# Side-chain changes in a nanobody against a plant KIX domain protein

A helical glutamate stood out in the target site, where the starting nanobody's CDR2 loop met it with both backbone and side chains. The target was a Mediator complex subunit 15 KIX domain-containing protein from Stephania, possibly a single domain of it. All structures and binding outcomes here were predictions, with no experimental support.

Target sequence: MRMVSRRSERVEPPPPHFPNWRAQLDPASRSRIINKIMETLRRHLPISGPEGLIELQKIAVRFEEKIFDSASSQTDYLRKLSLKMLTMETKSQSTGGHNSSQASSAT

Starting nanobody (VHH) sequence: EVKLVESGGGLVQPGGSLRLSCAASGSISDFILMGWYRQTPGKQRDLVADIYIAGLARYGDSVKGRFTISRDNTKNTVYLQMNSLKPEDTAVYYCYGNDWDGDHYWGQGTQVTVSS

The two are predicted to dock like this:
Amino acid sequence: MRMVSRRSERVEPPPPHFPNWRAQLDPASRSRIINKIMETLRRHLPISGPEGLIELQKIAVRFEEKIFDSASSQTDYLRKLSLKMLTMETKSQSTGGHNSSQASSAT
Amino acid sequence: EVKLVESGGGLVQPGGSLRLSCAASGSISDFILMGWYRQTPGKQRDLVADIYIAGLARYGDSVKGRFTISRDNTKNTVYLQMNSLKPEDTAVYYCYGNDWDGDHYWGQGTQVTVSS
């Protein structure tokens, strides 16, 4: 089951000294994930306007950082992120009746 | 299981101050938004103040300039400093949290009474 899936051919000398998976994660991939988190937040939080968008961006960055720091592998990182985003989407989709407070009348 | 526990309510004179605290207990939860609502008999719960995890705060019109909300994310705790209290601030104050999954949490409420 386990194999060197990232390298179809072993032509390199011993791999670089990268003791953890975080060094291998592409920065552009992290940015794309942060943007997806921000999009999810915009659909589910009653926050808007220029100051609100800045807050959403900071929240998305912070959330991604917490998962990145707590994950044990790239697979675990992507799984935690996917489960969180899927949970929010599925909950919104299946019920539509989850009230936050009296102020959530826009549901 | 997450539970919100309020403290700091009580009786105070007009013009006085109180500080409310609300801590999340139980399992770890990421609260994107925490805050305070209040309710008087026969009325809906009204937003007093809330604060997003990155620090953006919102205040109800009647408390702006008198109340200050803050939070300590390492403790999952939100605070409400209430200054210049008025009799119309008398209400049950409820702690509120909204987590990443969209779930809502409410405390049991704490009574604040402003009376001479």

Numbering ran sequentially along each chain and followed no antibody scheme. Every change was made in the binder, on the current lead, which at first was the starting design.

## CDR2 and the CDR3 salt bridges

Round 1 combined Ala54Leu and Asp103Glu. Ala54 lay against target Lys58 and hydrogen-bonded through its backbone to target Glu55, while Asp103 formed a salt bridge with target Lys91. Predicted binding was reduced. The variant could not be placed reliably on the target, so its contacts were unknown. Leucine may have crowded the helix, or the longer acid may have misaligned the salt bridge.

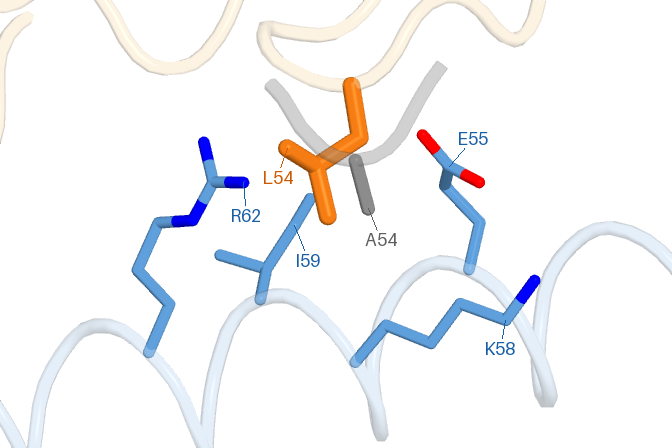
Ala54Leu is shown near target Glu55, Lys58, Ile59 and Arg62, with the old side chain gray, the new one orange and target residues blue. Throughout, dashed lines are the polar contacts of just the one model drawn; the text follows the consensus of the predictions, so the two can differ.

Round 2 paired Ile53Leu with Asp101Gly. Ile53 rested on target Arg62, and Asp101 was salt-bridged to target Lys84. Computed binding went down, and no dependable arrangement emerged. Glycine cannot form a salt bridge, which offered a likely reason, although altered branching at position 53 could also have contributed.

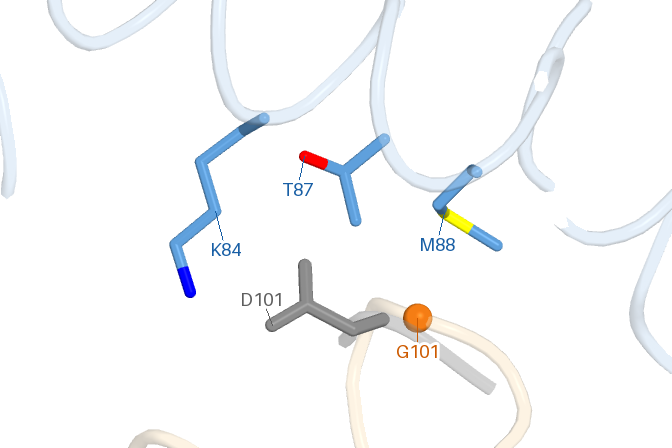
Asp101Gly is overlaid on the earlier complex beside target Lys84, Thr87 and Met88.

Round 3 introduced Ala54Val, at the alanine touching target Glu55 and Lys58, and His104Asn, at a residue without lasting target contact. The pair was predicted to destabilize the complex, and the binding geometry was uncertain. Together with round 1, this suggested limited room at position 54, though neither round changed it alone.

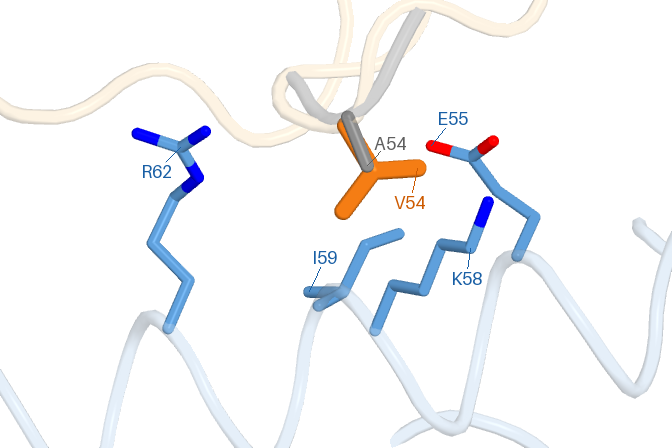
Ala54Val is overlaid on the earlier complex near target Glu55, Lys58, Ile59 and Arg62.

## CDR2 along the target loop and helix

In round 4, Tyr52Val replaced a ring that lay against target Leu45, Ile47 and Glu55. The change was expected to reduce affinity. No trustworthy placement resulted, but valine was probably too short to cover this largely hydrophobic patch.

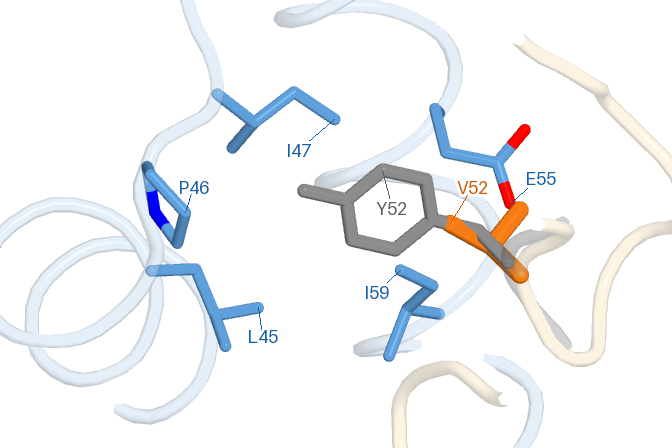
Tyr52Val is superimposed on the earlier complex near target Leu45, Ile47 and Glu55.

Round 5 joined Arg58Tyr to Asp103Glu. Binder Arg58 only grazed target Pro46, whereas Asp103 paired with target Lys91. Predicted binding fell, and the new contacts could not be assigned. Both variants carrying Glu103 had now lost ground, consistent with a preference for the shorter acid, but each included another change.

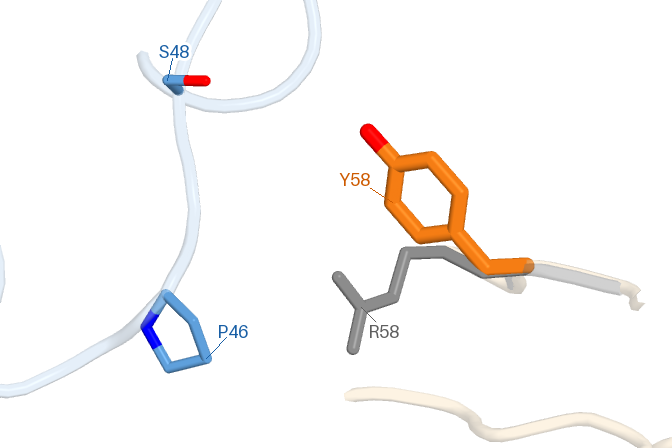
Arg58Tyr is superimposed on the earlier complex beside target Pro46 and Ser48.

Round 6 tested Leu56Ala. The leucine touched target Ile47 and Glu55, and its backbone hydrogen-bonded to that glutamate. The change was predicted to diminish binding and left the binder's position in doubt. Alanine retains the same backbone groups, so lost side-chain packing was the likelier cause.

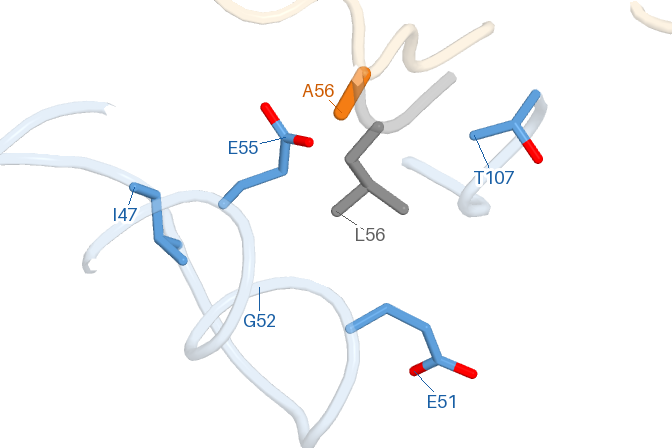
Leu56Ala is shown with target Ile47, Glu51, Gly52 and Glu55.

Round 7 made Gly55Asn, at a glycine that just brushed target Glu55. Computed binding declined, with no well-defined complex to explain why. Glycine accommodates tight turns, and this loop may have depended on that freedom.

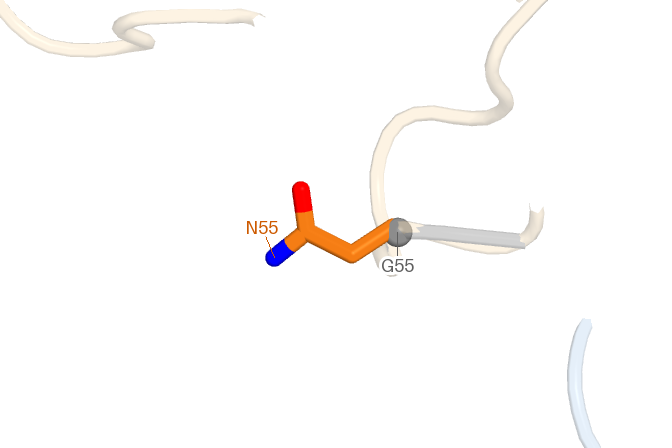
Gly55Asn is overlaid on the earlier complex, with no target residue close enough to draw.

## CDR3 and the hydrophobic helix face

Round 8 combined Tyr96Asp and Trp100Tyr. Tyr96 had no persistent target contact, while Trp100 sat on target Ile59 and Phe63. The changes were predicted to destabilize the complex, and its geometry was unresolved. The smaller ring may have covered the hydrophobic face less well, or a new charge at the base of CDR3 may have disturbed the loop.

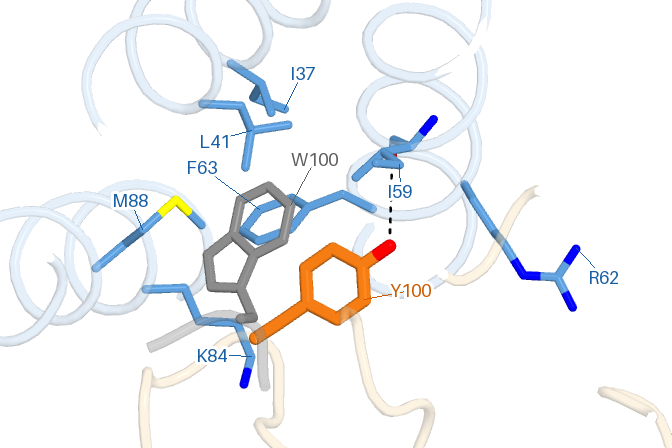
Trp100Tyr is shown among target residues including Ile59, Arg62, Phe63 and Lys84.

## The junction of target loop and helix

Round 9, still on the starting design, made Leu56Tyr at the leucine contacting target Ile47 and Glu55. Predicted binding was greatly improved, and the variant became the current lead. Tyr56 kept the earlier contacts, reached target Glu51 and Gly52, and hydrogen-bonded to the backbone of target Ser48. The binder shifted, and its Arg58 settled against target Pro46. The flat ring probably suited the surface left open by the target glycine, with the hydroxyl anchoring it to the neighboring loop.

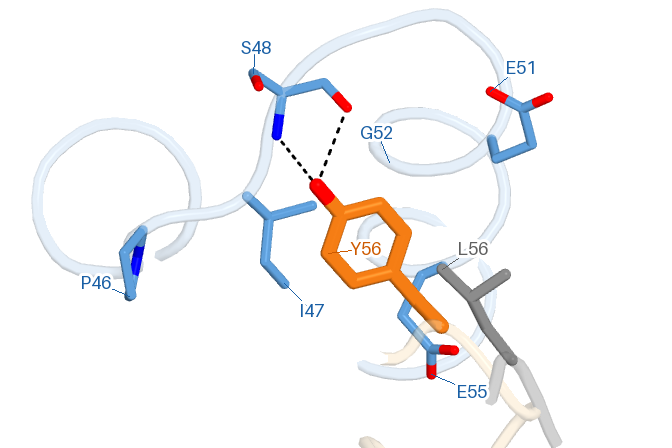
Leu56Tyr is shown with target Pro46, Ile47, Ser48, Glu51, Gly52 and Glu55.

In round 10, Tyr56Arg replaced the ring spanning target Ile47, Ser48, Glu51, Gly52 and Glu55. Computed binding dropped sharply, and no credible docking remained. Although arginine could in principle pair with the nearby glutamates, charge apparently could not substitute for the tyrosine's shape and hydroxyl.

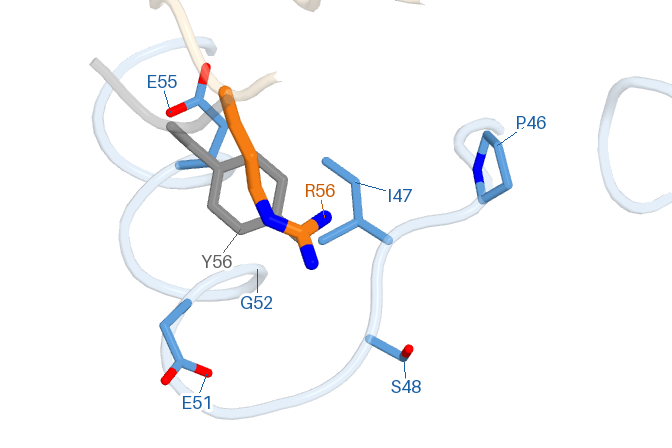
Tyr56Arg is shown beside target Ile47, Ser48, Glu51, Gly52 and Glu55.

## Across the CDR1, CDR2 and CDR3 surface

Round 11 added Leu33Tyr and Asp50Glu to the Tyr56 lead, at positions that had no stable contact with the target. The pair was expected to enhance affinity, and both changes were carried forward. Tyr33 lay against target His98 and hydrogen-bonded to it, while Glu50 lightly touched target Pro46 and His98. The binder shifted again, bringing its Tyr52 back onto target Leu45. The longer side chains plausibly closed a gap, though their contributions were not separated here.

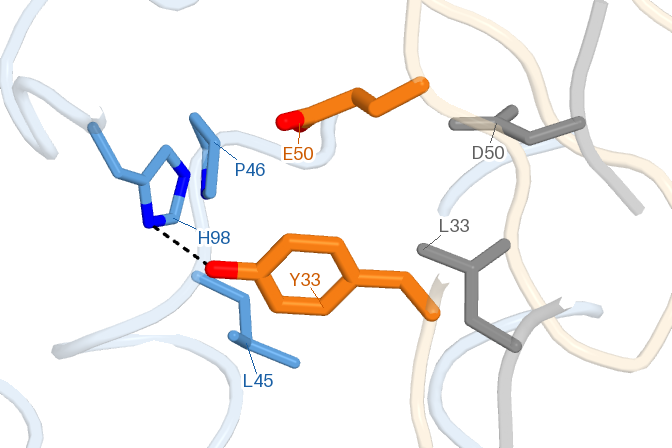
Leu33Tyr and Asp50Glu are shown with target Leu45, Pro46 and His98.

Round 12 paired Ile53Phe with Asn98Tyr. In the current lead, Ile53 touched target Ile59 and bonded through its backbone to target Glu55, and binder Asn98 had no regular partner. Predicted binding was essentially unchanged, so neither change was kept. Phe53 preserved the backbone bond and rested on target Arg62, Tyr98 stayed unengaged, and binder Glu50 gained a hydrogen bond to target His98. These gains and the lost Ile59 contact may have offset each other.

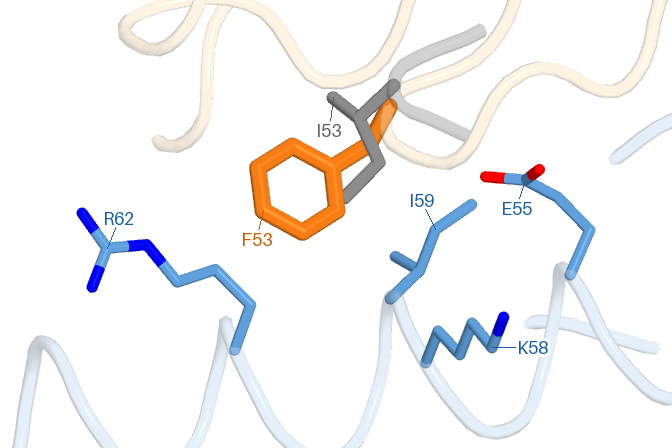
Ile53Phe is shown with target Glu55, Lys58, Ile59 and Arg62.

Round 13 combined Tyr52Val and Asp103Tyr. Tyr52 now covered target Leu45, Ile47, Glu55 and Ile59, and Asp103 still paired with target Lys91. The changes were predicted to diminish binding severely, and the variant had no reliable orientation. Removing an aromatic contact and a salt bridge together probably weakened separate parts of the interface.

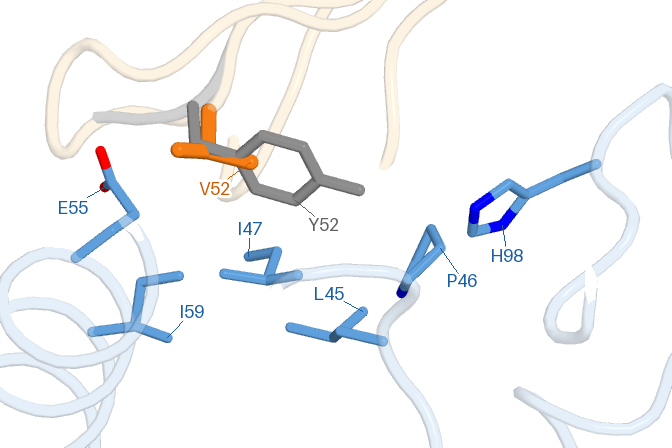
Tyr52Val is overlaid on the earlier complex near target Leu45, Ile47, Glu55 and Ile59.

Round 14 made Tyr56Leu, restoring the starting residue where tyrosine reached from target Ile47 to Glu55. Computed binding went down, and the current lead kept its tyrosine. In a shifted complex, leucine held the contacts with target Ile47 and Glu55, including the backbone bond, but lost those with Ser48, Glu51 and Gly52. This supported the inference that tyrosine's reach and hydroxyl accounted for its advantage.

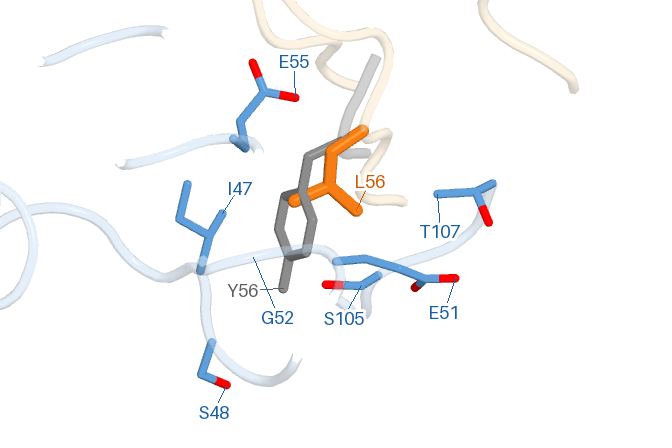
Tyr56Leu is shown beside target Ile47, Ser48, Glu51, Gly52 and Glu55.

Round 15 joined Ile53Phe to Ala57Thr. Ile53 contacted target Glu55 and Ile59, while Ala57 made no sustained contact. This pair was predicted to stabilize the complex and gave the new current lead. Phe53 again kept the backbone bond and lay on target Arg62, whose guanidinium group can interact favorably with an aromatic ring. Thr57 found no steady partner, so the contacts did not explain the difference from round 12. Threonine may have supported the loop, or Tyr98 may have masked a benefit earlier.

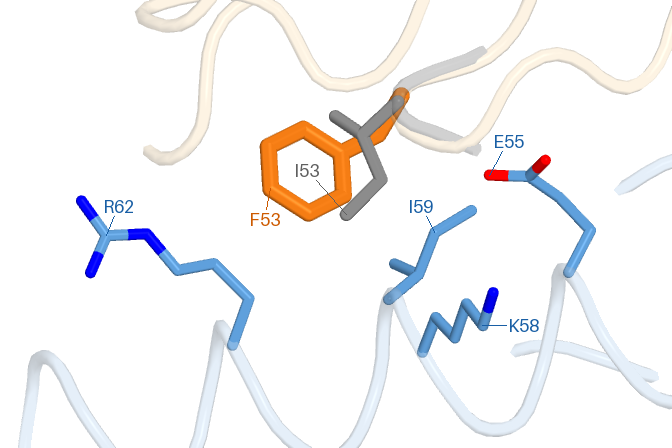
Ile53Phe is shown against target Glu55, Lys58, Ile59 and Arg62.

Round 16 combined Phe31Tyr and Glu50Asp. Phe31 had no consistent target contact, and Glu50 skimmed target Pro46 and His98. Predicted binding was reduced, and both changes were dropped. The binder moved, with neither new residue steadily engaging the target. The shorter acid may have lost useful reach, but such faint contacts explained little, and Tyr31 could have shared responsibility.

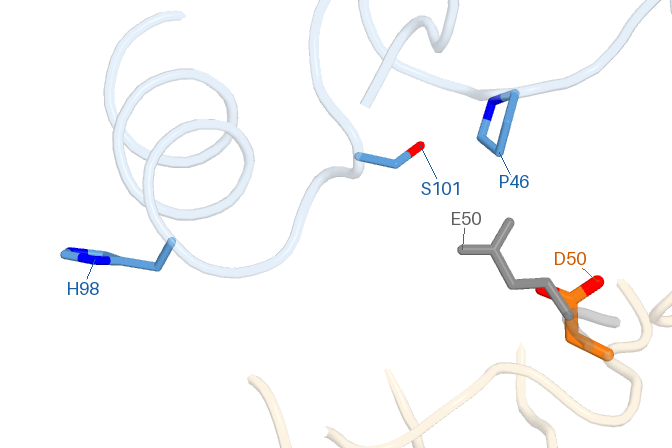
Glu50Asp is shown with target Pro46, His98 and Ser101.

## The whole interface

The best design came from round 15 and carried Leu33Tyr, Asp50Glu, Ile53Phe, Leu56Tyr and Ala57Thr. Its predicted binding was far better than that of the starting design, and its interface was modelled with confidence.

Final sequence: EVKLVESGGGLVQPGGSLRLSCAASGSISDFIYMGWYRQTPGKQRDLVAEIYFAGYTRYGDSVKGRFTISRDNTKNTVYLQMNSLKPEDTAVYYCYGNDWDGDHYWGQGTQVTVSS

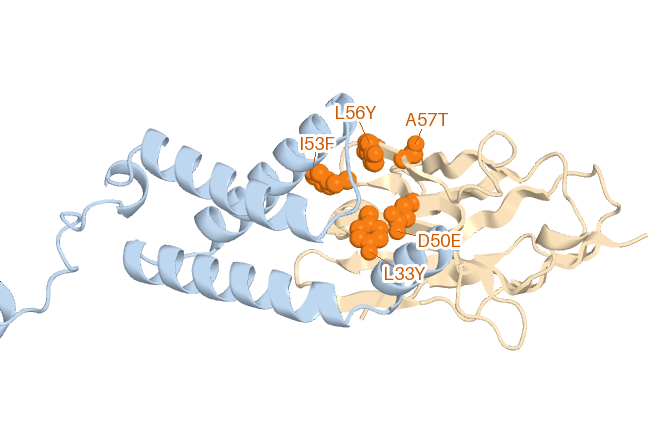
The final complex is shown with the target pale blue, the binder pale orange and side chains differing from the start as orange spheres.

The predictions favored a CDR2 whose backbone, from positions 53 to 56, hydrogen-bonded to target Glu55 while aromatic side chains covered the surrounding surface. The evidence was strongest for binder Tyr56, between target Ser48 and the helix, followed by Tyr52 on target Leu45 and Ile47. Small residues appeared to suit binder positions 54 and 55. Tyr33 with Glu50, near target His98, was favored as a pair, as was Phe53, on target Arg62, with Thr57.

In CDR3, the favored design kept the large ring of Trp100 over target Ile59, Arg62, Phe63 and Lys66, with Ile32 from CDR1 sharing the hydrophobic face. The short acids Asp101 and Asp103 met target Lys84 and Lys91, although these CDR3 positions were only ever changed alongside others. The predictions argued against shrinking binder positions 52 or 56, placing arginine at 56 or asparagine at 55 and, more tentatively, against enlarging Ala54, shrinking Trp100 or altering either salt bridge.